Interviewer: What surface of the target does this binder cover?

Designer: A patch of helices, strands and loops on a 3D domain-containing protein from Roseibacillus. Every structure and outcome here is a computed prediction, with nothing measured in a lab.

Interviewer: The target sequence is: MRILQTASALAGLTVVLLSSCSSTGVAQKEAKAPASSAWTQTVGNNLPAEANVALLNEVAHLPKDKHGFPSYTDDQTHRVVRATAYSHMQNEPGAPGRMNAAGGILKYGQVRSAAADWSKYPVGTKFRIKGLPYLYVVDDYGSALTGTNTIDIFHPTLGGIKKWGLRTIEIDIVQWGSWERTLALLKGRQGYWHTRDMYFAAKKKIDNGQAVAGYSTPGRNTQG

The starting 64-residue minibinder is: PRFLDEKLEKGYNEFLKKKGKKDQKDEKAFKEFIKEFKKTNPKYKKLLNQPIIVISLFILIINF

The two are predicted to dock like this:
Amino acid sequence: MRILQTASALAGLTVVLLSSCSSTGVAQKEAKAPASSAWTQTVGNNLPAEANVALLNEVAHLPKDKHGFPSYTDDQTHRVVRATAYSHMQNEPGAPGRMNAAGGILKYGQVRSAAADWSKYPVGTKFRIKGLPYLYVVDDYGSALTGTNTIDIFHPTLGGIKKWGLRTIEIDIVQWGSWERTLALLKGRQGYWHTRDMYFAAKKKIDNGQAVAGYSTPGRNTQG
Amino acid sequence: PRFLDEKLEKGYNEFLKKKGKKDQKDEKAFKEFIKEFKKTNPKYKKLLNQPIIVISLFILIINF
């Protein structure tokens, strides 16, 4: 299916040009592009390669993170996002089971948990994924997500994360979370670089009046 | 919260540097790195012996 080739084609083309690997194959196979492996075959994308490229081209003018995905301001609620999947089974030995970083449990019902950079998605932010019927809530984080625009979707099984793979998705933010709660939770966790980075990035964003749906800057009249 | 991701990303980048700047997306190189990582970090052996876990971490941490 062409959907499985989309993520590989984007990633492989860039790396192939830099690394000079598969030089004999890449030049002749423009539509398929990079050398494949068993792991690239498990990387999923729910869009055809052409549609994925078109989607990223629509947002090419936006600043990009290290994965080449757009960075947004809070007033931009329809977004193109790099989406991975994770399970609580991937946590370090001794980690507290199915607990999220917000003091609750990881959800996988009609409301589903997601992990993200909390300076971009404050705790409790709710979004929908185009084409899926679930409501997602940001209630977790991870060091690999910090400083990126990647959203990591919770799945309770390894089969689920394999099926999800790596996707380019469209989301709509339907409710912003709480900046106050986000800062309160992160303030006591600054012993790790990623939580410290999120804390100061969130605080700077709030102090600069760039945080929507959270606290407005003093002295501004936000009601018309 | 997932802290292993950062340790693996840093370790893999150092491993590639030692190997002469191999392609970051080289699955064979990442498998070799994980084999070495398990030897020096035995508490992660059970976790990293699961192929789906290793693949998922590779996908998450690799900079495309």
């Amino acid at each position: 299916m062409r959907i499985l080739q989309t993520a590989s084609a984007l990633a492989g083309l860039t790396v192939v040009l830099l690394s000079s690997c598969s030089s004999t194959g890449v030049a002749q196979k423009e539509a398929k592009a990079p050398a494949s492996s068993a792991w690239t075959q498990t990387v999923g994308n729910n869009l055809p390669a052409e549609a994925n490229v078109a989607l990223l081209n629509e947002v090419a003018h936006l600043p990009k993170d290290k994965h080449g995905f757009p960075s947004y301001t809070d007033d931009q609620t329809h977004r193109v996002v790099r989406a991975t999947a994770y399970s609580h089974m991937q946590n370090e030995p001794g980690a507290p089971g199915r607990m999220n970083a917000a003091g609750g449990i990881l959800k996988y019902g009609q409301v589903r948990s997601a992990a993200a950079d909390w300076s971009k998605y404050p705790v409790g932010t709710k979004f929908r994924i185009k084409g899926l019927p679930y409501l997602y809530v940001v209630d977790d984080y991870g060091s690999a997500l910090t400083g990126t625009n990647t959203i990591d979707i919770f799945h309770p099984t390894l089969g689920g994360i394999k099926k999800w793979g790596l996707r380019t998705i469209e989301i709509d933010i339907v409710q912003w979370g709480s900046w106050e709660r986000t800062l309160a939770l992160l303030k006591g966790r600054q012993g790790y670089w990623h939580t410290r980075d999120m804390y100061f990035a969130a605080k700077k964003k709030i102090d600069n009046g760039q945080a929507v749906a959270g606290y407005s800057t003093p002295g501004r009249n936000t009601q018309g | 919260p997932r802290f292993l991701d950062e340790k693996l990303e840093k370790g893999y980048n150092e491993f590639l540097k030692k190997k002469g700047k191999k392609d970051q997306k080289d699955e064979k190189a990442f498998k070799e790195f994980i084999k070495e990582f398990k030897k020096t970090n035995p508490k992660y052996k059970k976790l990293l012996n699961q192929p789906i876990i290793v693949i998922s971490l590779f996908i998450l941490i690799i900079n495309f």

Take binder proline 1 to methionine, isoleucine 55 to arginine and leucine 60 to lysine: good idea or bad for binding?

Designer: Bad; predicted binding drops sharply. Originally, Pro1 rests on target Tyr141, Ile55 on target Trp39, and Leu60 on target Thr84 and Ala144. The variant cannot be placed reliably, and no single substitution can be blamed. The start remains the running best.

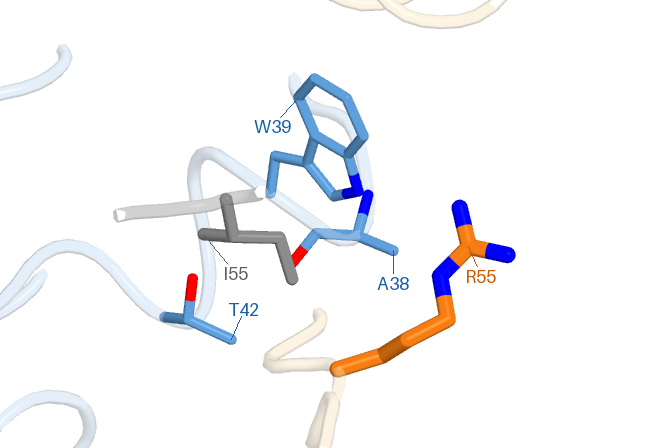
Isoleucine 55 to arginine, overlaid on the earlier pose, with the old side chain gray, the new one orange, and target Ala38, Trp39 and Thr42 blue. Throughout, dashed lines are the polar contacts of just the one model drawn; some don't hold up in repeat predictions, and the text doesn't count them.

Interviewer: Could tyrosine 44 to phenylalanine weaken the interaction?

Designer: Unlikely; it is predicted to stay similar. The ring, in binder helix 3, still lies against target Glu92 and Pro93. Hydrogen bonds to that glutamate from the hydroxyl and from binder Leu4's backbone disappear, apparently at little cost. Tyrosine stays.

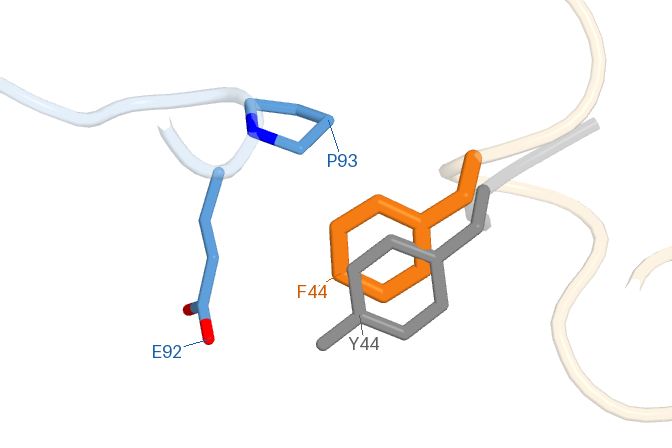
Tyrosine 44 to phenylalanine, beside target Glu92 and Pro93.

Interviewer: If we change phenylalanine 58 to glutamine, do we lose affinity?

Designer: Yes, predicted affinity falls steeply. Phe58, in binder helix 4, presses against target Trp39, and the variant has no trustworthy pose. A polar amide is probably a poor replacement for that aromatic contact, so phenylalanine stays.

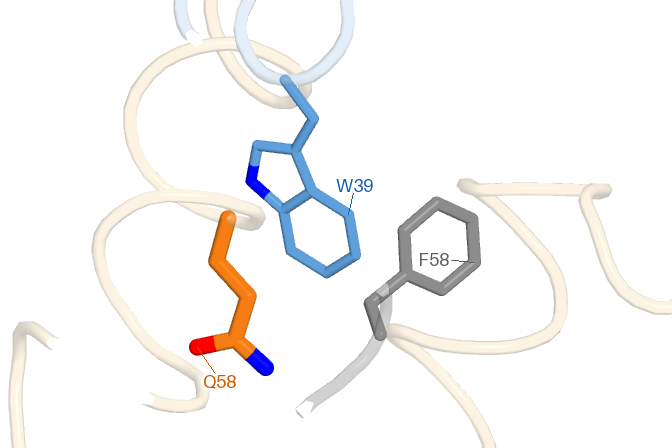
Phenylalanine 58 to glutamine, overlaid on the earlier pose beside target Trp39.

Interviewer: Asparagine 63 to glycine: good idea or bad?

Designer: Good; predicted affinity rises. In the binder's tail, asparagine touches target Lys66 and hydrogen-bonds to its backbone. Glycine only grazes target Arg82, the pose shifts, and binder Ile52 eases off target Lys162. These contacts don't explain the gain, though a more flexible tail might help the binder settle. Gly63 joins the running best.

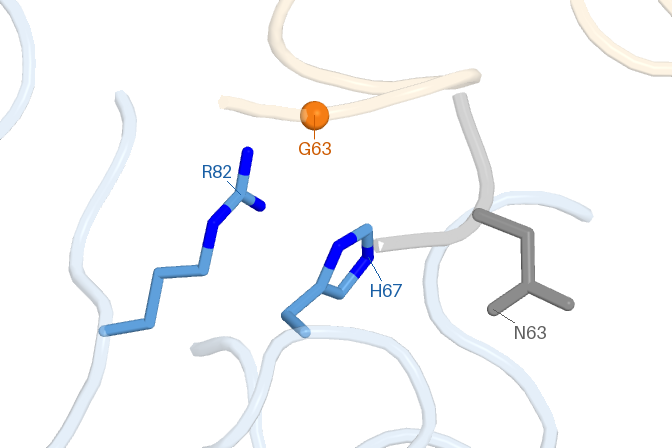
Asparagine 63 to glycine, with the old binder overlaid on the new pose near target His67 and Arg82.

Interviewer: Could arginine 2 to valine weaken the interaction?

Designer: Yes, it is predicted to weaken greatly. In the running best, Arg2 forms a salt bridge with target Asp140, hydrogen-bonds to target Met99's backbone and leans on target Tyr141. The variant finds no dependable placement, plausibly because valine lacks both the reach and the charge. Arginine stays.

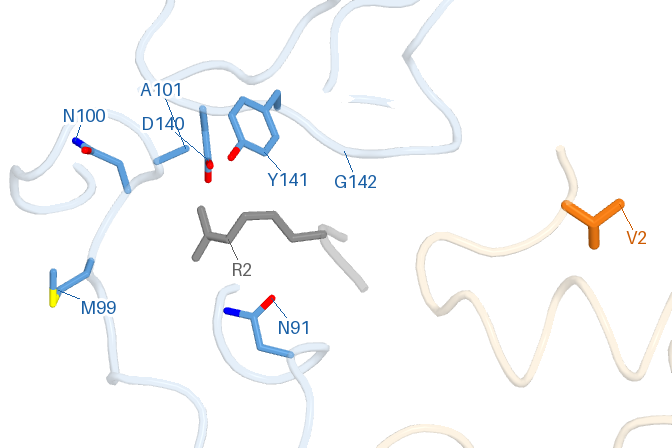
Arginine 2 to valine, overlaid on the earlier pose near target Met99, Asp140 and Tyr141.

Interviewer: With lysine 28 to leucine, lysine 31 to phenylalanine and isoleucine 52 to tyrosine, do we lose affinity?

Designer: Yes, a large loss is predicted. Beforehand, binder Lys28 has no consistent partner, Lys31 lies along target Trp39, and Ile52 brushes target Lys162. The new pose is too uncertain to show which substitution hurts, and none is kept.

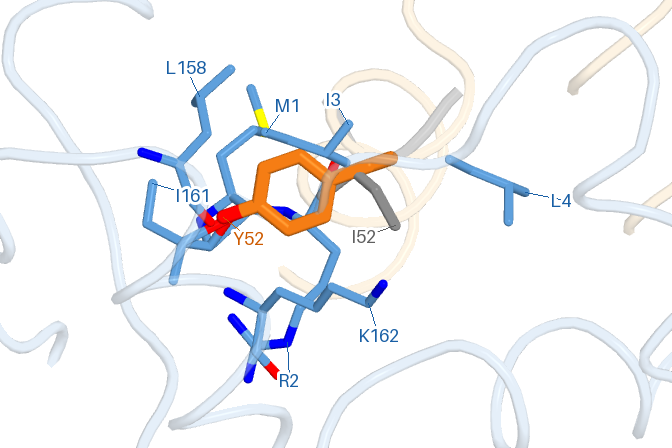
Isoleucine 52 to tyrosine, overlaid on the earlier pose near target Leu158, Ile161 and Lys162.

Interviewer: Glutamate 27 to proline, proline 51 to asparagine and leucine 57 to isoleucine: good idea or bad?

Designer: Bad; modelled binding drops. Binder Glu27 contacts target Trp39, Leu57 skims target Gln90, and binder Pro51 has no lasting contact. The new proline could disturb helix 2, but the pose is unreliable and the effects are inseparable. The running best stands.

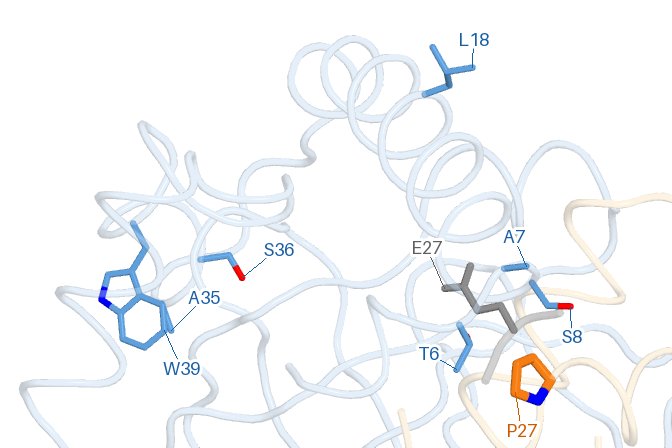
Glutamate 27 to proline, with target Ala35, Ser36 and Trp39.

Interviewer: Could leucine 60 to lysine, on its own, weaken the interaction?

Designer: Unlikely; it is predicted to strengthen it greatly. Leucine sits against target Ala144 and Leu145. Lysine keeps the alanine contact and forms a salt bridge with target Asp152, so its long, positively tipped chain seems to suit both neighbors. Elsewhere, binder Glu6 gains a hydrogen bond to target Trp193, while binder Asp5 loses its bonds to target Ser143 and Ala144. Lys60 is carried forward. The first step's loss therefore probably reflects its companion substitutions or the earlier background.

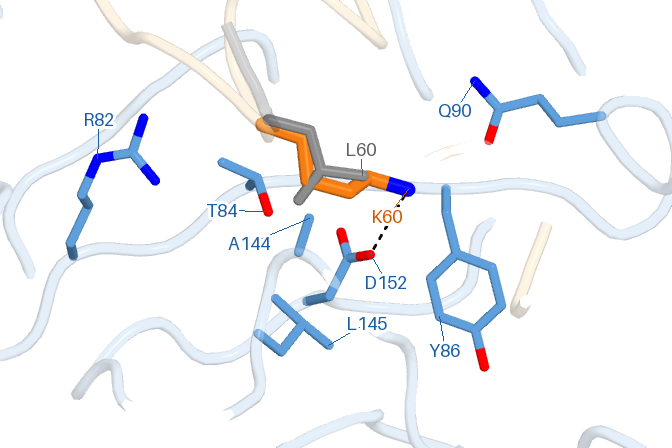
Leucine 60 to lysine, among target Ala144, Leu145 and Asp152.

Interviewer: If we change leucine 47 to lysine, do we lose affinity?

Designer: Yes, computed affinity falls a long way. Leu47, in binder helix 3, rests against target Gln90. The variant has no credible pose, so the contacts leave the cause open. The running best is unchanged.

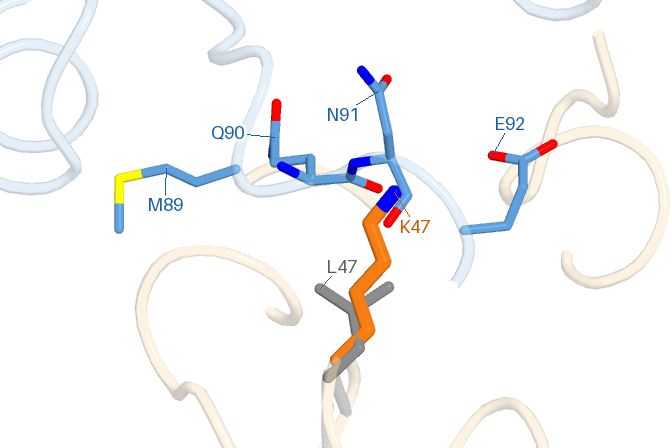
Leucine 47 to lysine, overlaid on the earlier pose near target Met89, Gln90, Asn91 and Glu92.

Interviewer: Aspartate 5 to glutamate with leucine 57 to phenylalanine: good idea or bad?

Designer: Good; expected affinity rises. Binder Glu5 still touches target Ala144, and the longer side chain hydrogen-bonds to the target backbone at Ser143 and Ala144, despite the like charge of target Asp152 nearby. Phe57 just reaches target Gln90, where leucine has no steady contact. Either could contribute, and both are kept.

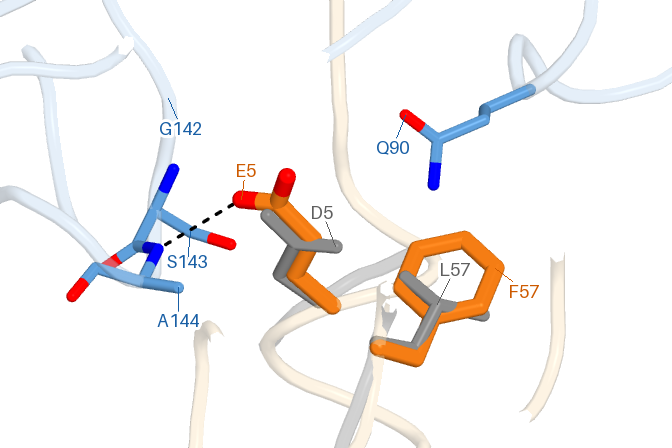
Aspartate 5 to glutamate and leucine 57 to phenylalanine, with target Gln90, Ser143 and Ala144.

Interviewer: Could phenylalanine 3 to leucine, glutamate 6 to threonine and leucine 47 to lysine weaken the interaction?

Designer: Unlikely; together they are predicted to strengthen it. Binder position 3 leaves target Tyr192 and His194 for target Glu92, which now hydrogen-bonds to the backbones of binder Leu3 and Leu4. Position 6 gives up target Trp193 and nestles against target Ser143, still hydrogen-bonded to it. Lys47 keeps the contact with target Gln90 and bonds to the target backbone at Met89 and Asn91. Binder Glu9 loses its salt bridge with target Lys66.

All three are kept, with no individual credit. Since the same lysine fares badly alone on an earlier design, its effect seems to depend on the rest of the binder.

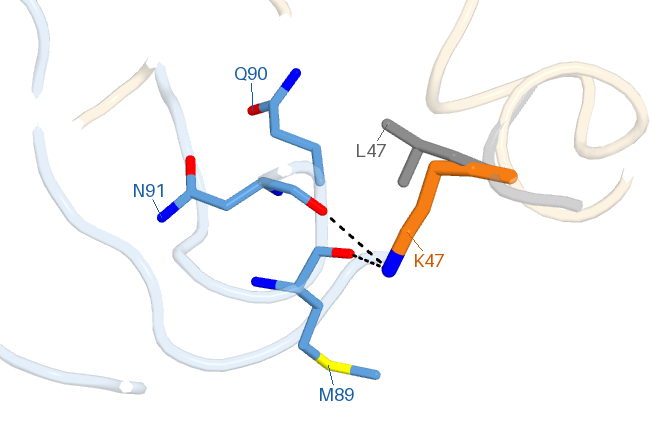
Leucine 47 to lysine, beside target Met89, Gln90 and Asn91.

Interviewer: If we change lysine 10 to aspartate, do we lose affinity?

Designer: No, predicted affinity is about the same. Lysine has no regular partner, whereas aspartate hydrogen-bonds to target Trp193. Binder Glu27 also gains a bond to target Trp39, but binder Ile55 and Phe64 lose contact with target Thr42 and Trp39, respectively. The changes may cancel, and lysine stays.

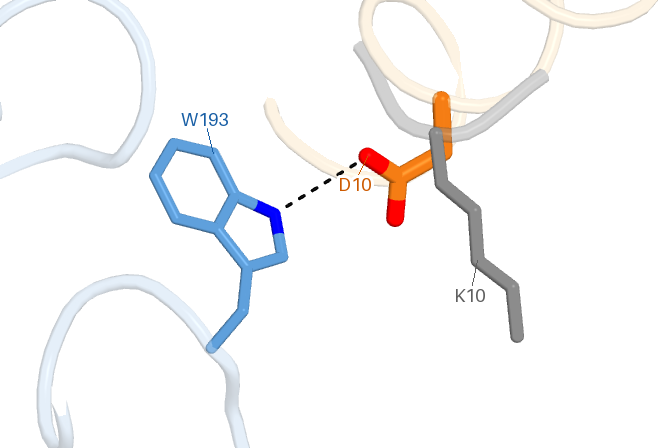
Lysine 10 to aspartate, beside target Trp193.

Interviewer: Lysine 10 to aspartate plus glutamine 50 to asparagine: good idea or bad?

Designer: Neither, really; modelled binding holds steady. Asp10 again bonds to target Trp193, which binder Glu9 now touches too. Either amide at loop position 50 only brushes target Leu158. Extra contact with that tryptophan seems to buy little, and neither substitution is kept.

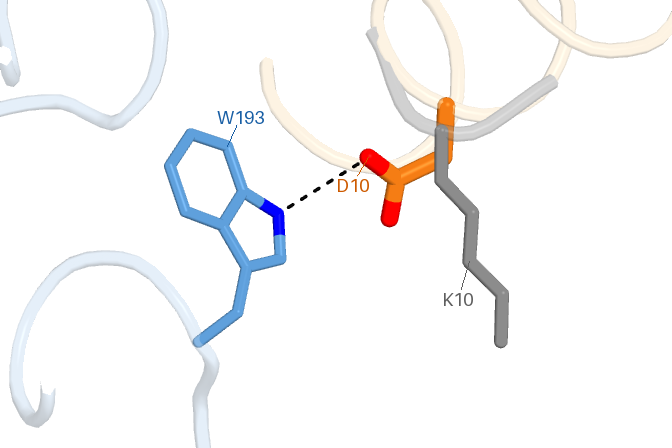
Lysine 10 to aspartate in this variant, with target Trp193.

Interviewer: Could proline 1 to methionine and glutamate 9 to leucine weaken the interaction?

Designer: Unlikely; it is expected to stay similar. Position 1 swaps a faint touch on target Ala101 for packing against target Tyr192. Position 9 gives up hydrogen bonds to target Ser143 and Ala144, with leucine lying against target Ser143 and Trp193. Packing may offset the lost bonds. The running best stands.

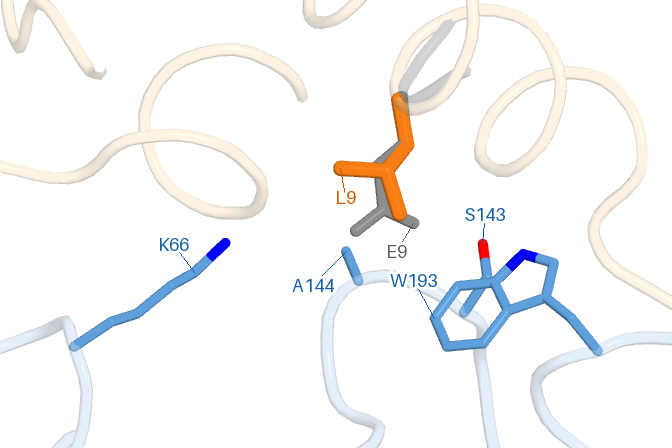
Glutamate 9 to leucine, near target Lys66, Ser143, Ala144 and Trp193.

Interviewer: With lysine 43 to aspartate, isoleucine 52 to glutamine and phenylalanine 57 to threonine, do we lose affinity?

Designer: Yes, predicted affinity falls sharply. Position 43 grazes target Pro93 either way. Gln52 keeps target Lys162 but loses target Ile161, and Thr57 loses the ring's contact with target Gln90. Binder Glu5 also loses its bonds to the target backbone. Poorer packing along helix 4 is a plausible cause, though no substitution is isolated. None is kept.

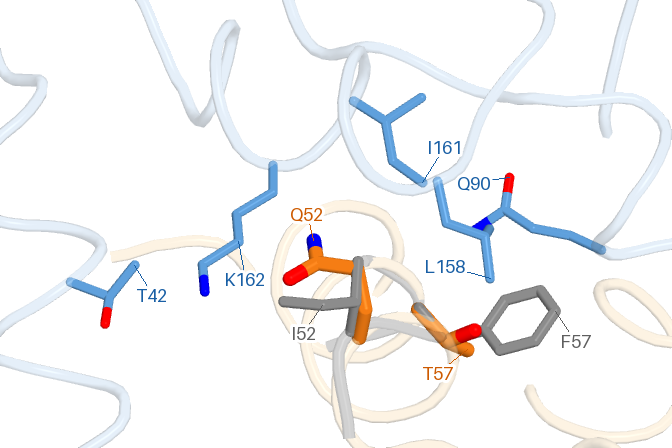
Isoleucine 52 to glutamine and phenylalanine 57 to threonine, with target Gln90, Ile161 and Lys162.

Interviewer: Which design is best overall?

Designer: The one from step eleven, carrying Leu3, Glu5, Thr6, Lys47, Phe57, Lys60 and Gly63. It is predicted to bind far better than the start, with a confidently modelled interface.

Its sequence is: PRLLETKLEKGYNEFLKKKGKKDQKDEKAFKEFIKEFKKTNPKYKKKLNQPIIVISFFIKIIGF

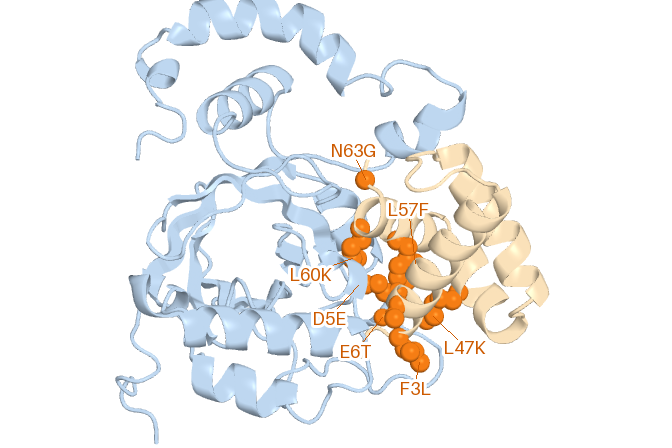
The final complex, with the target pale blue, the binder pale orange, and side chains that differ from the start as orange spheres.

Interviewer: So what does this target want from a binder?

Designer: The predictions favor long, positive side chains at binder positions 2 and 60, both ultimately paired with target Asp152, an aromatic ring at 58 against target Trp39, and glycine over asparagine at 63. Single substitutions support each of these.

Less directly, they favor a largely hydrophobic helix 4, with Ile52 on target Ile161, Ile55 on target Trp39 and Phe57 on target Gln90, plus hydrogen-bonding side chains at binder positions 5 and 6 facing target Ser143 and Ala144. Binder positions 1, 9, 10, 44 and 50 can accept some change without benefit, while lysine at 47 depends on context.

The predictions argue against removing the reach and charge of binder Arg2, making the contacts at 52, 55, 57 and 58 polar, or assuming that an added hydrogen bond means tighter binding.